Nanobody recognition of an archaeal SpoVT-AbrB domain-containing protein

The site examined on this archaeal SpoVT-AbrB domain-containing protein poses a problem of mixed chemistry. Small and aliphatic side chains lie close to carboxylates and exposed backbone, so a binder must cover nonpolar surface without burying polar groups unpaired. All structures and binding outcomes described here come from computation, and none has been measured.

The target sequence, possibly one domain of the protein, is: MVGENISSVDTKGRVLIPQGLRDALSLKAGERVILELDTATKTIHLSPSHEKKLLRLQIMLDDKPGSLASAATSLAEMGVDLVNTHSHSSDRGEKAVWTVDCNPGKATVQDIKANLGKVWAKLLSAEWE

The starting nanobody is: QVQLVESGGGLVQAGASLRLSCAASGSLSYSGFAFMGWYRQAPGKQRELVAAISIGSDSTNYADSVKGRFTISRDRAKNMVYLQMNSLKPEDTAVYYCNFVAQGFRRRGLSWGQGTQVTVSS

Modelled complex:
């Protein structure tokens, strides 16, 4: 029992979560987890992901510097939880399309569209997954 | 949980330099991306991004109006972010705000400092 929480990182960066910890979290095979770096303690927090429904946003970022940081700030100010993000490399030359799976909280798609427009980002689509 | 405190503002002559500092306290937690950045707001204008730095990669981005004159950097050991402002112009006059924004958060992943005034006179 004592010491069961030691595991090794392999050459592919994988780590076994010991069964005792998996049981404590009711974490089953195939279930997704959220990993968050805590920079103050240099630790990674792992928690089960139980997201049922997410709103998928596709956002065209302007070619202006810092447009990703600005778009993220705008969404966060509206209370939108950014659960997952995807790279989108097809338009890297002039404009990027940023794909975000989010929990919009109380923000409506119209709120998101209007506020992204203020930071030169354009909402291309919003679809529930 | 992240609290941000800016310092280093003041009144200077055109052409001078200033260095702004932002001290971050508490845990910085993120899962995909995180940025610290400097924004500014002049009287009667909307707040605008000045510079941002990615916490994960240290990649930097600058507004066109400050490229070549301003440099954002950070000290990981001290949990500090800096904005070195050289060749200051009267149009740089504004309140400067530090922020932190990160993926994988509810409102705790967005933080703003209180602001520090920079005034550049002719």
């Amino acid at each position: 029992m004592v010491g069961e929480n030691i595991s090794s990182v392999d050459t592919k960066g994988r780590v076994l979560i010991p069964q005792g910890l998996r049981d404590a979290l009711s974490l089953k095979a195939g279930e997704r987890v959220i990993l968050e770096l805590d920079t103050a303690t240099k630790t990674i927090h792992l928690s089960p992901s139980h997201e049922k429904k997410l709103l998928r946003l596709q956002i065209m970022l302007d070619d202006k510097p810092g447009s990703l940081a600005s778009a993220a700030t705008s969404l966060a100010e509206m209370g939108v939880d950014l659960v997952n993000t995807h790279s989108h490399s097809s338009d890297r030359g002039e404009k990027a399309v940023w794909t975000v799976d989010c929990n919009p909280g109380k923000a409506t798609v119209q709120d998101i569209k209007a506020n992204l427009g203020k930071v030169w980002a354009k909402l291309l689509s919003a679809e529930w997954e | 949980q992240v609290q941000l405190v800016e310092s280093g503002g003041g009144l200077v002559q055109a052409g001078a330099s200033l260095r702004l500092s932002c001290a971050a306290s508490g845990s910085l937690s993120y899962s995909g991306f995180a940025f610290m950045g400097w924004y500014r707001q002049a009287p009667g204008k909307q707040r605008e991004l000045v510079a941002a730095i990615s916490i994960g990669s240290d990649s930097t981005n600058y507004a066109d109006s400050v490229k070549g004159r301003f440099t954002i950097s950070r000290d990981r050991a001290k949990n500090m972010v800096y904005l070195q402002m050289n060749s200051l112009k009267p149009e740089d006059t504004a309140v400067y705000y530090c922020n932190f924004v990160a993926q994988g958060f509810r409102r705790r992943g967005l933080s703003w400092g209180q602001g520090t005034q920079v005034t550049v006179s002719s």

Numbering is sequential along each chain and follows no antibody scheme. Each step edits the nanobody and is compared with the current lead, initially the starting design.

1. With p.Phe35Trp + p.Val101Thr, predicted binding is greatly reduced, and the lead stands. In the lead, CDR1 Phe35 rests on the target's Leu68 and Ala69, and CDR3 Val101 on its Ala72. The variant cannot be placed reliably. A larger ring or a new hydroxyl might disturb this nonpolar helix face, but the two are not separated here.

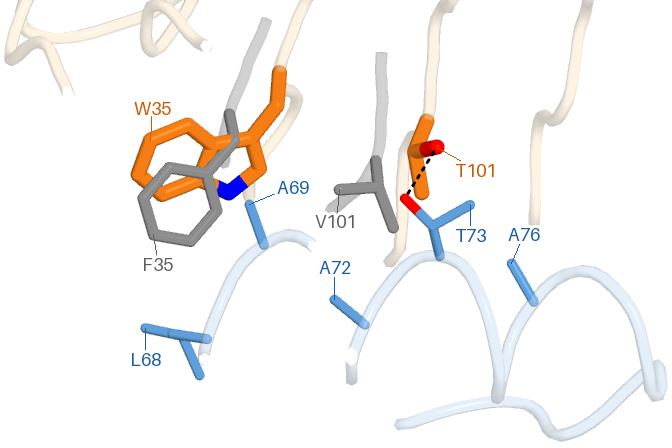
Edits p.Phe35Trp + p.Val101Thr near target Leu68, Ala69 and Ala72, with old side chains gray, new ones orange and target residues blue. The close-ups each come from a single predicted structure, whose polar contacts are dashed; the text goes by what most predictions agree on, which may be fewer bonds.

2. The CDR2 pair p.Gly56Asp + p.Asn61Gly ranks better and becomes the current lead. Position 56 has no consistent contact in either form, while Gly61 only grazes the target's Pro65 and Gly66, which Asn61 had covered. Binder Tyr30 and Tyr39 gain packing with target Thr39 and Thr73, respectively. The edited residues' own contacts do not explain the gain.

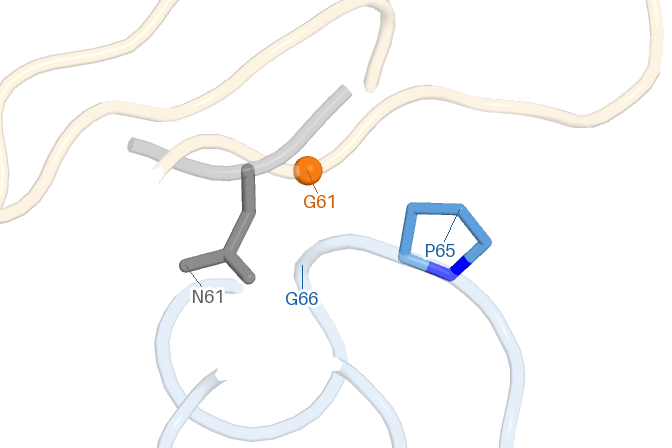
Edit p.Asn61Gly beside target Pro65 and Gly66.

3. Predicted binding is essentially unchanged by p.Gly26Phe + p.Ser27Ala in CDR1, and neither edit is kept. Phe26 settles against the target's Ala40, but Ala27 lacks the hydroxyl that bonded to its Asp38. Backbone hydrogen bonds from binder Leu28 and Tyr30 also disappear. Either the new packing compensates, or these bonds contribute little.

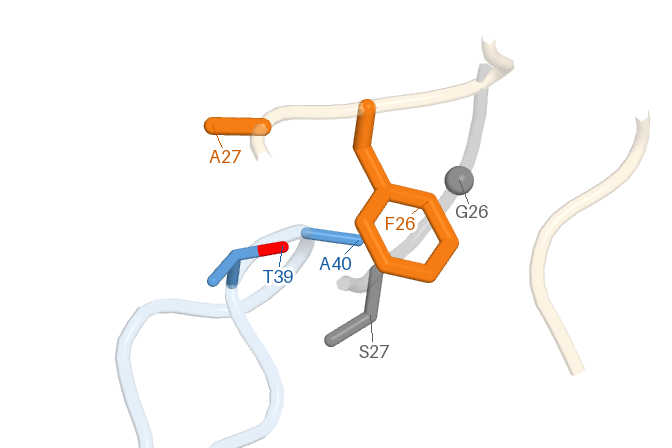
Edits p.Gly26Phe + p.Ser27Ala near target Thr39 and Ala40, with the old binder overlaid on the new pose.

4. The combination p.Ser29Glu + p.Tyr30Lys + p.Val101Ala is computed to be strongly unfavorable and is discarded. No dependable pose remains. Glu29 brings a negative charge near the target's Asp38, Lys30 removes a ring that lay against its Leu37 and Thr39, and Ala101 offers less cover for its Ala72. Any could contribute, although both variants altering Val101 have now fared badly.

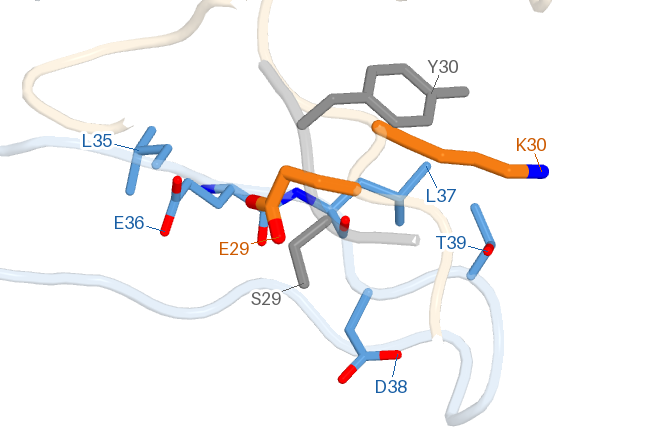
Edits p.Ser29Glu + p.Tyr30Lys near target Leu37, Asp38 and Thr39, overlaid on the earlier pose.

5. After p.Ser29Ile + p.Gly61Gln, the design ranks about level with the lead, which is retained. Ile29 leans on the target's Glu36 and Asp38, where serine made little contact. Gln61 restores packing with target Pro65 and Gly66 and bonds to the Gly66 backbone, while binder Tyr39 loses its packing with target Thr73. Added contact at these loops brings no net predicted benefit.

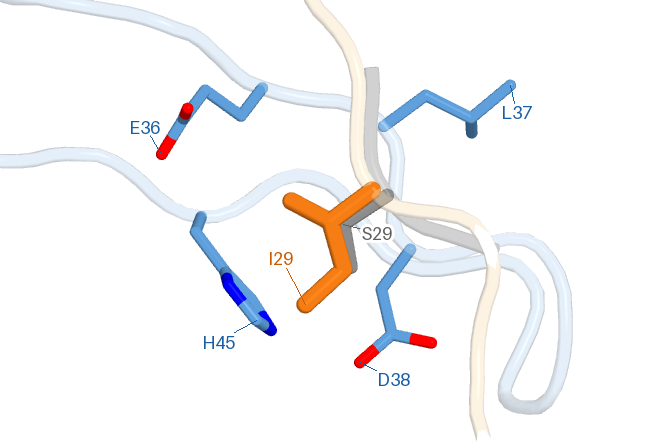
Edit p.Ser29Ile beside target Glu36 and Asp38.

6. A large predicted loss follows p.Phe33Gly + p.Arg106Phe + p.Leu110Asp, so the lead is unaltered. The variant has no credible placement. In the lead, CDR1 Phe33 fits among target Ala72, Leu82, Thr85 and Trp98. In CDR3, the Arg106 backbone bonds to target Asp81, and Leu110 covers target Ala76 and Glu77. Deleting the ring and setting a carboxylate beside Glu77 are both plausible causes.

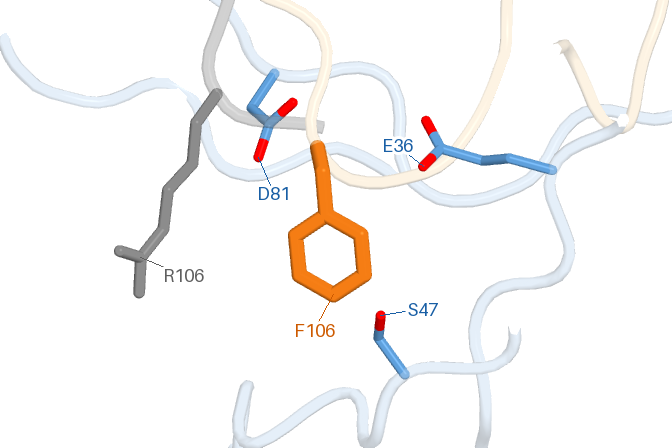
Edit p.Arg106Phe near target Glu36, Ser47 and Asp81, overlaid on the earlier pose.

7. The design bearing p.Phe33Trp + p.Phe35Asp ranks far worse and is set aside. The pose shifts, leaving Trp33 on the target's Leu68, Ala69 and Ala72, away from its Leu82, Thr85 and Trp98. Asp35 retains only target Ala69, and binder Ser27 and Leu28 lose their hydrogen bonds. The indole may not fit the recess that phenylalanine occupied, and a carboxylate is probably costly to bury against the helix.

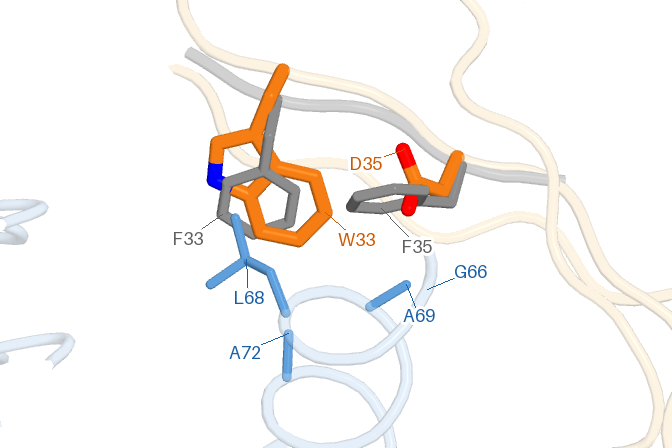
Edits p.Phe33Trp + p.Phe35Asp near target Leu68, Ala69 and Ala72, with the old binder overlaid on the new pose.

8. For p.Ser31Gly + p.Phe33Trp, predicted binding is reduced, and the lead holds. Gly31 gives up CDR1 packing with the target's Glu36. The binder shifts again, with Trp33 touching target Leu68 and Ala72 but missing Leu82, Thr85 and Trp98. This repeated displacement suggests that tryptophan is too bulky at position 33, while the milder loss is consistent with Asp35 having added a penalty in step 7.

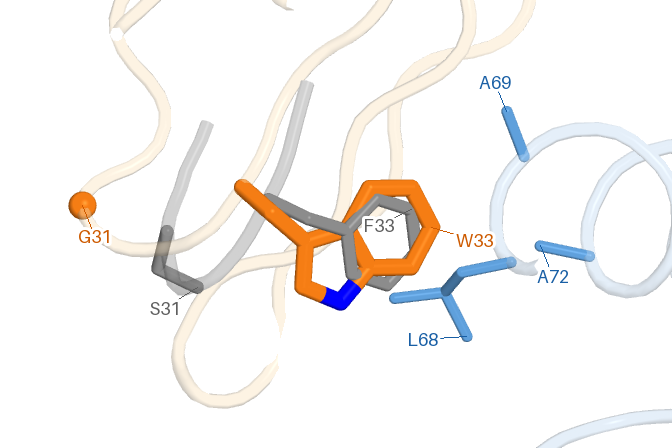
Edits p.Ser31Gly + p.Phe33Trp with target Leu68, Ala69 and Ala72, the old binder overlaid on the new pose.

9. The pair p.Leu28Thr + p.Tyr30Gly is computed to be roughly neutral and is not adopted. The original residues paired through their backbones with the target's Thr39 and Leu37. In the shifted pose, Thr28 is disengaged and Gly30 merely brushes Thr39, while binder Arg108 gains a salt bridge to target Asp81. This stretch of CDR1 appears replaceable.

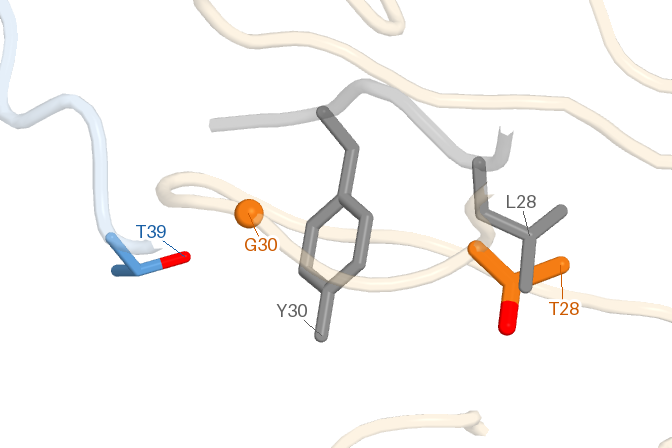
Edits p.Leu28Thr + p.Tyr30Gly near target Thr39, with the old binder overlaid on the new pose.

10. With p.Tyr30Arg + p.Ser31Thr, the ranking hardly moves, and the lead stays. Arg30 keeps none of the tyrosine's contacts, and Thr31 exchanges packing against the target's Glu36 for a glancing approach to its Leu35. Binder Leu28 also loses its backbone bonds. Such tolerance makes the loss of Tyr30 an unlikely sole explanation for step 4.

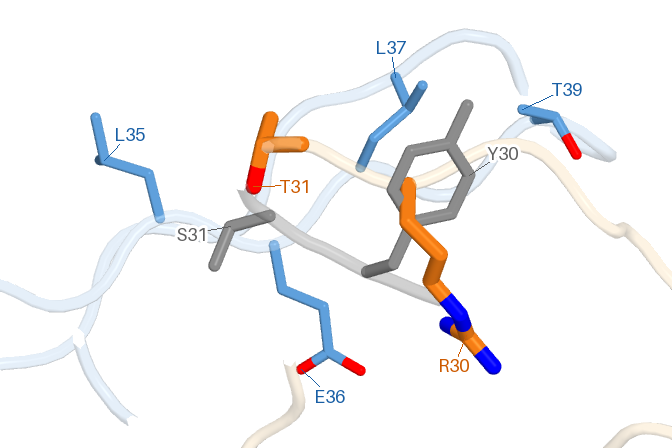
Edits p.Tyr30Arg + p.Ser31Thr near target Leu35, Glu36, Leu37 and Thr39.

11. The edits p.Ser31Asp + p.Phe105Leu + p.Arg107Gln leave predicted binding about the same and are not carried forward. Asp31 and CDR3 Gln107 find no lasting partner. Phe105 had packed with the target's Ile34 and bonded through its backbone to target Glu36, whereas Leu105 meets target Leu35. A salt bridge from binder Arg108 to target Asp81 may offset further lost CDR1 hydrogen bonds.

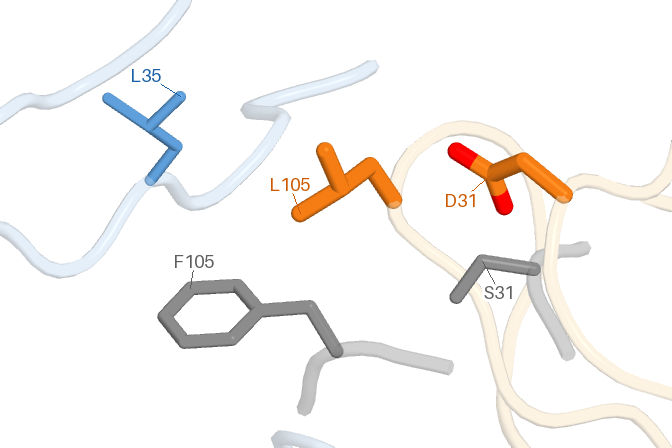
Edits p.Ser31Asp + p.Phe105Leu with target Leu35, the old binder overlaid on the new pose.

12. Predicted binding falls sharply with p.Phe35Arg + p.Arg106Asn, and the variant is dropped. Its pose is too uncertain to interpret. Arg35 would put a charge where phenylalanine covers the target's Leu68 and Ala69, and together with step 7 this suggests that the position needs a nonpolar side chain. Asn106 could also matter, since the Arg106 backbone bonded to target Asp81.

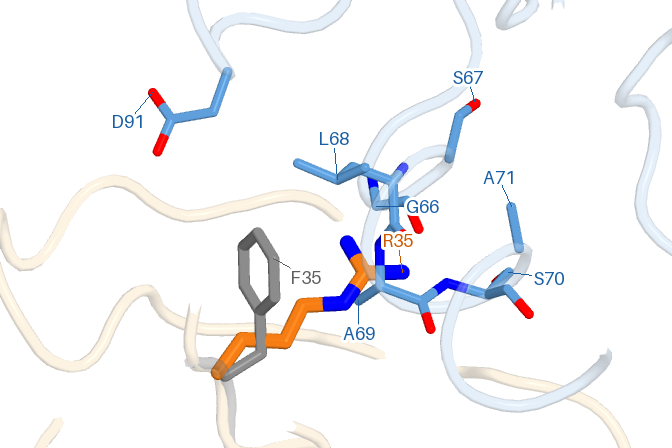
Edit p.Phe35Arg near target Leu68 and Ala69, overlaid on the earlier pose.

13. With p.Ser31Gly + p.Gln103Tyr, predicted binding is improved, giving a new current lead. CDR3 Gln103 had engaged the target strand at Val83, Asn84 and Thr85. In a shifted pose, Tyr103 lies against target Ala72, Ala76 and Leu82 and bonds to the backbones of Ala76 and Val80. Gly31 leaves target Glu36, binder Ser27 and Leu28 lose their hydrogen bonds, and binder Leu49 and Ala63 reach target Trp120. Tyrosine's ring and hydroxyl plausibly suit this helix-strand junction, although its effect is not isolated.

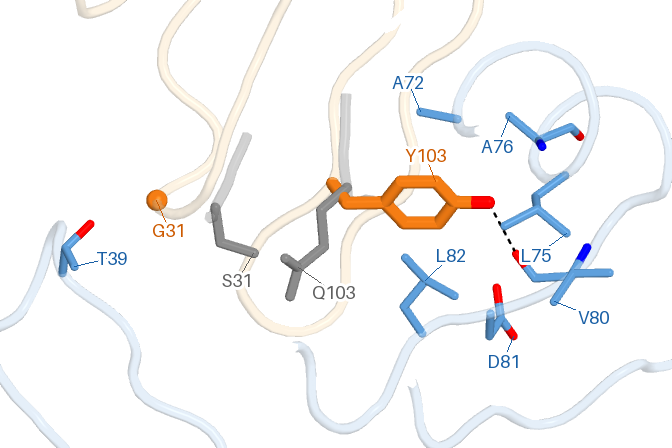
Edits p.Ser31Gly + p.Gln103Tyr near target Ala72, Ala76, Val80 and Leu82, with the old binder overlaid on the new pose.

14. No appreciable predicted change accompanies p.Phe35Trp + p.Phe105Ser, so the step 13 lead remains. Trp35 keeps the target's Leu68 and Ala69 and extends to its Pro65. Ser105 surrenders most of the phenylalanine's contact with target Glu36 and His45. Tryptophan is therefore tolerated at position 35 in this background, which casts more suspicion on Thr101 in step 1.

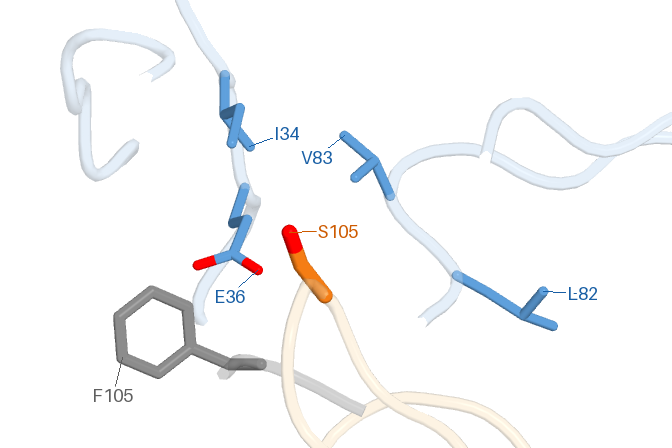
Edit p.Phe105Ser near target Ile34 and Glu36, with the old binder overlaid on the new pose.

15. The variant p.Thr60Tyr + p.Leu110Arg ranks much worse and is not retained. No trustworthy complex emerges. CDR2 Thr60 had only skimmed the target's Pro65, whereas Leu110 covered its Ala76 and Glu77. Variants with either charge at position 110 have now lost heavily, suggesting a need for nonpolar packing, though crowding by Tyr60 cannot be excluded.

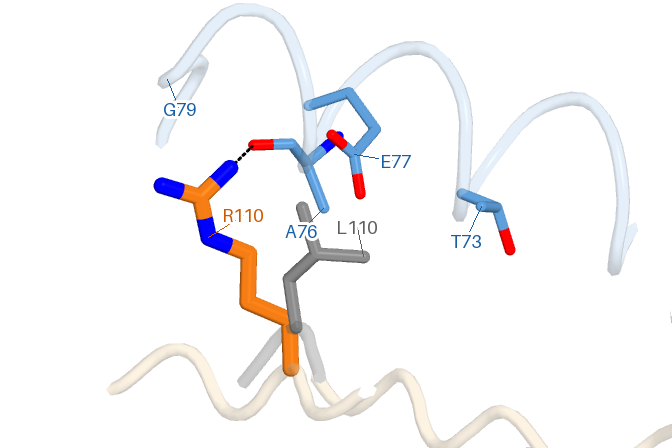
Edit p.Leu110Arg near target Thr73, Ala76 and Glu77.

16. The pair p.Phe35Trp + p.Gly104Lys is computed to be unfavorable, and the lead continues. Trp35 lies over the target's Pro65, Gly66 and Ala69, leaving Leu68. CDR3 Lys104 forms a salt bridge to target Asp38, where glycine had no persistent contact. Because Trp35 was tolerated in step 14, lysine is the likelier liability, perhaps through restricting the loop's conformation. Its contacts do not account for the loss.

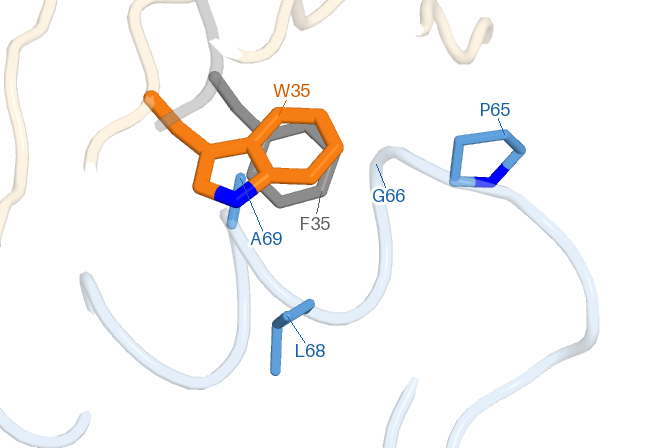
Edit p.Phe35Trp beside target Pro65, Gly66, Leu68 and Ala69.

17. Predicted binding holds steady with p.Phe35Trp + p.Asp58Gly, and the lead is kept. Trp35 again trades the target's Leu68 for its Pro65 and Gly66, while CDR2 position 58 stays uninvolved. The indole appears to redistribute contact without a net benefit, which reinforces the case against Lys104.

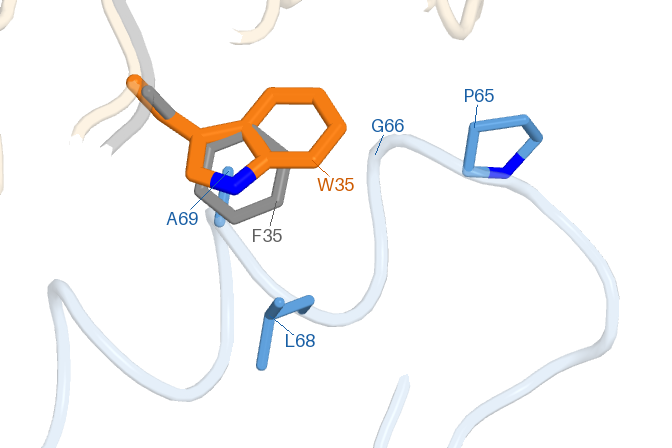
Edit p.Phe35Trp with target Pro65, Gly66, Leu68 and Ala69.

18. A predicted gain results from p.Phe35Trp + p.Phe105Ser + p.Arg108Leu, and all three edits enter the lead. Trp35 covers the target's Pro65, Gly66 and Ala69, and Ser105 scarcely reaches its Glu36. CDR3 Arg108 had touched target Ala76 and Gly79 and formed a salt bridge to Asp81, whereas Leu108 nestles against target Leu75, Ala76 and Leu82. The pose shifts, and binder Asn99 gains a hydrogen bond to target Thr73. Step 14 differs only in retaining Arg108, so the gain belongs to leucine in this background, probably because burying this nonpolar patch outweighs the ion pair.

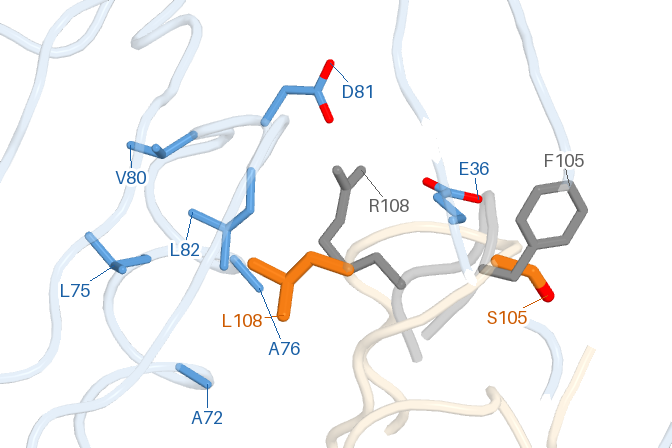
Edits p.Phe105Ser + p.Arg108Leu near target Glu36, Leu75, Ala76, Asp81 and Leu82.

The step 18 design is the best overall, ranking far better than the start with a confidently predicted interface. It carries p.Ser31Gly + p.Phe35Trp + p.Gly56Asp + p.Asn61Gly + p.Gln103Tyr + p.Phe105Ser + p.Arg108Leu.

Its sequence is: QVQLVESGGGLVQAGASLRLSCAASGSLSYGGFAWMGWYRQAPGKQRELVAAISIDSDSTGYADSVKGRFTISRDRAKNMVYLQMNSLKPEDTAVYYCNFVAYGSRRLGLSWGQGTQVTVSS

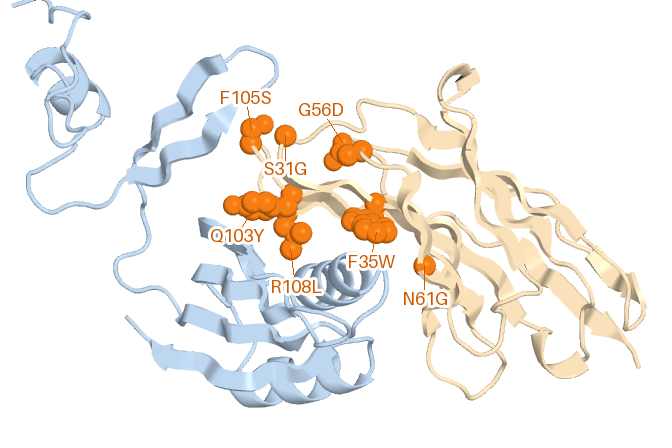
The final complex, with the target pale blue, the binder pale orange and side chains that differ from the start as orange spheres.

The predictions favor a binder that covers the target helix from Leu68 to Glu77 and the neighboring strand around Leu82 with nonpolar side chains. On the binder, this means phenylalanine at 33 against target Leu68, Ala72 and Trp98, either phenylalanine or tryptophan at 35, valine at 101, and leucines at 108 and 110. Tyrosine is favored at 103, where it finally rests on target Leu82 and Thr85 and bonds to the Val83 backbone. Polar partners surround this core: binder Arg47 and Trp112 engage target Glu77, binder Asn99 meets target Thr73, and binder Arg107 and Asp64 pair with target Asp81 and Lys64, respectively.

Binder positions 26 to 31 appear largely permissive, as does 105. The predictions disfavor charge at 35 or 110, glycine or tryptophan at 33, a smaller or more polar residue at 101, and lysine at 104, although each inference rests on combined edits. Where the target offers nonpolar surface, the models favor filling it closely, even at the cost of a salt bridge.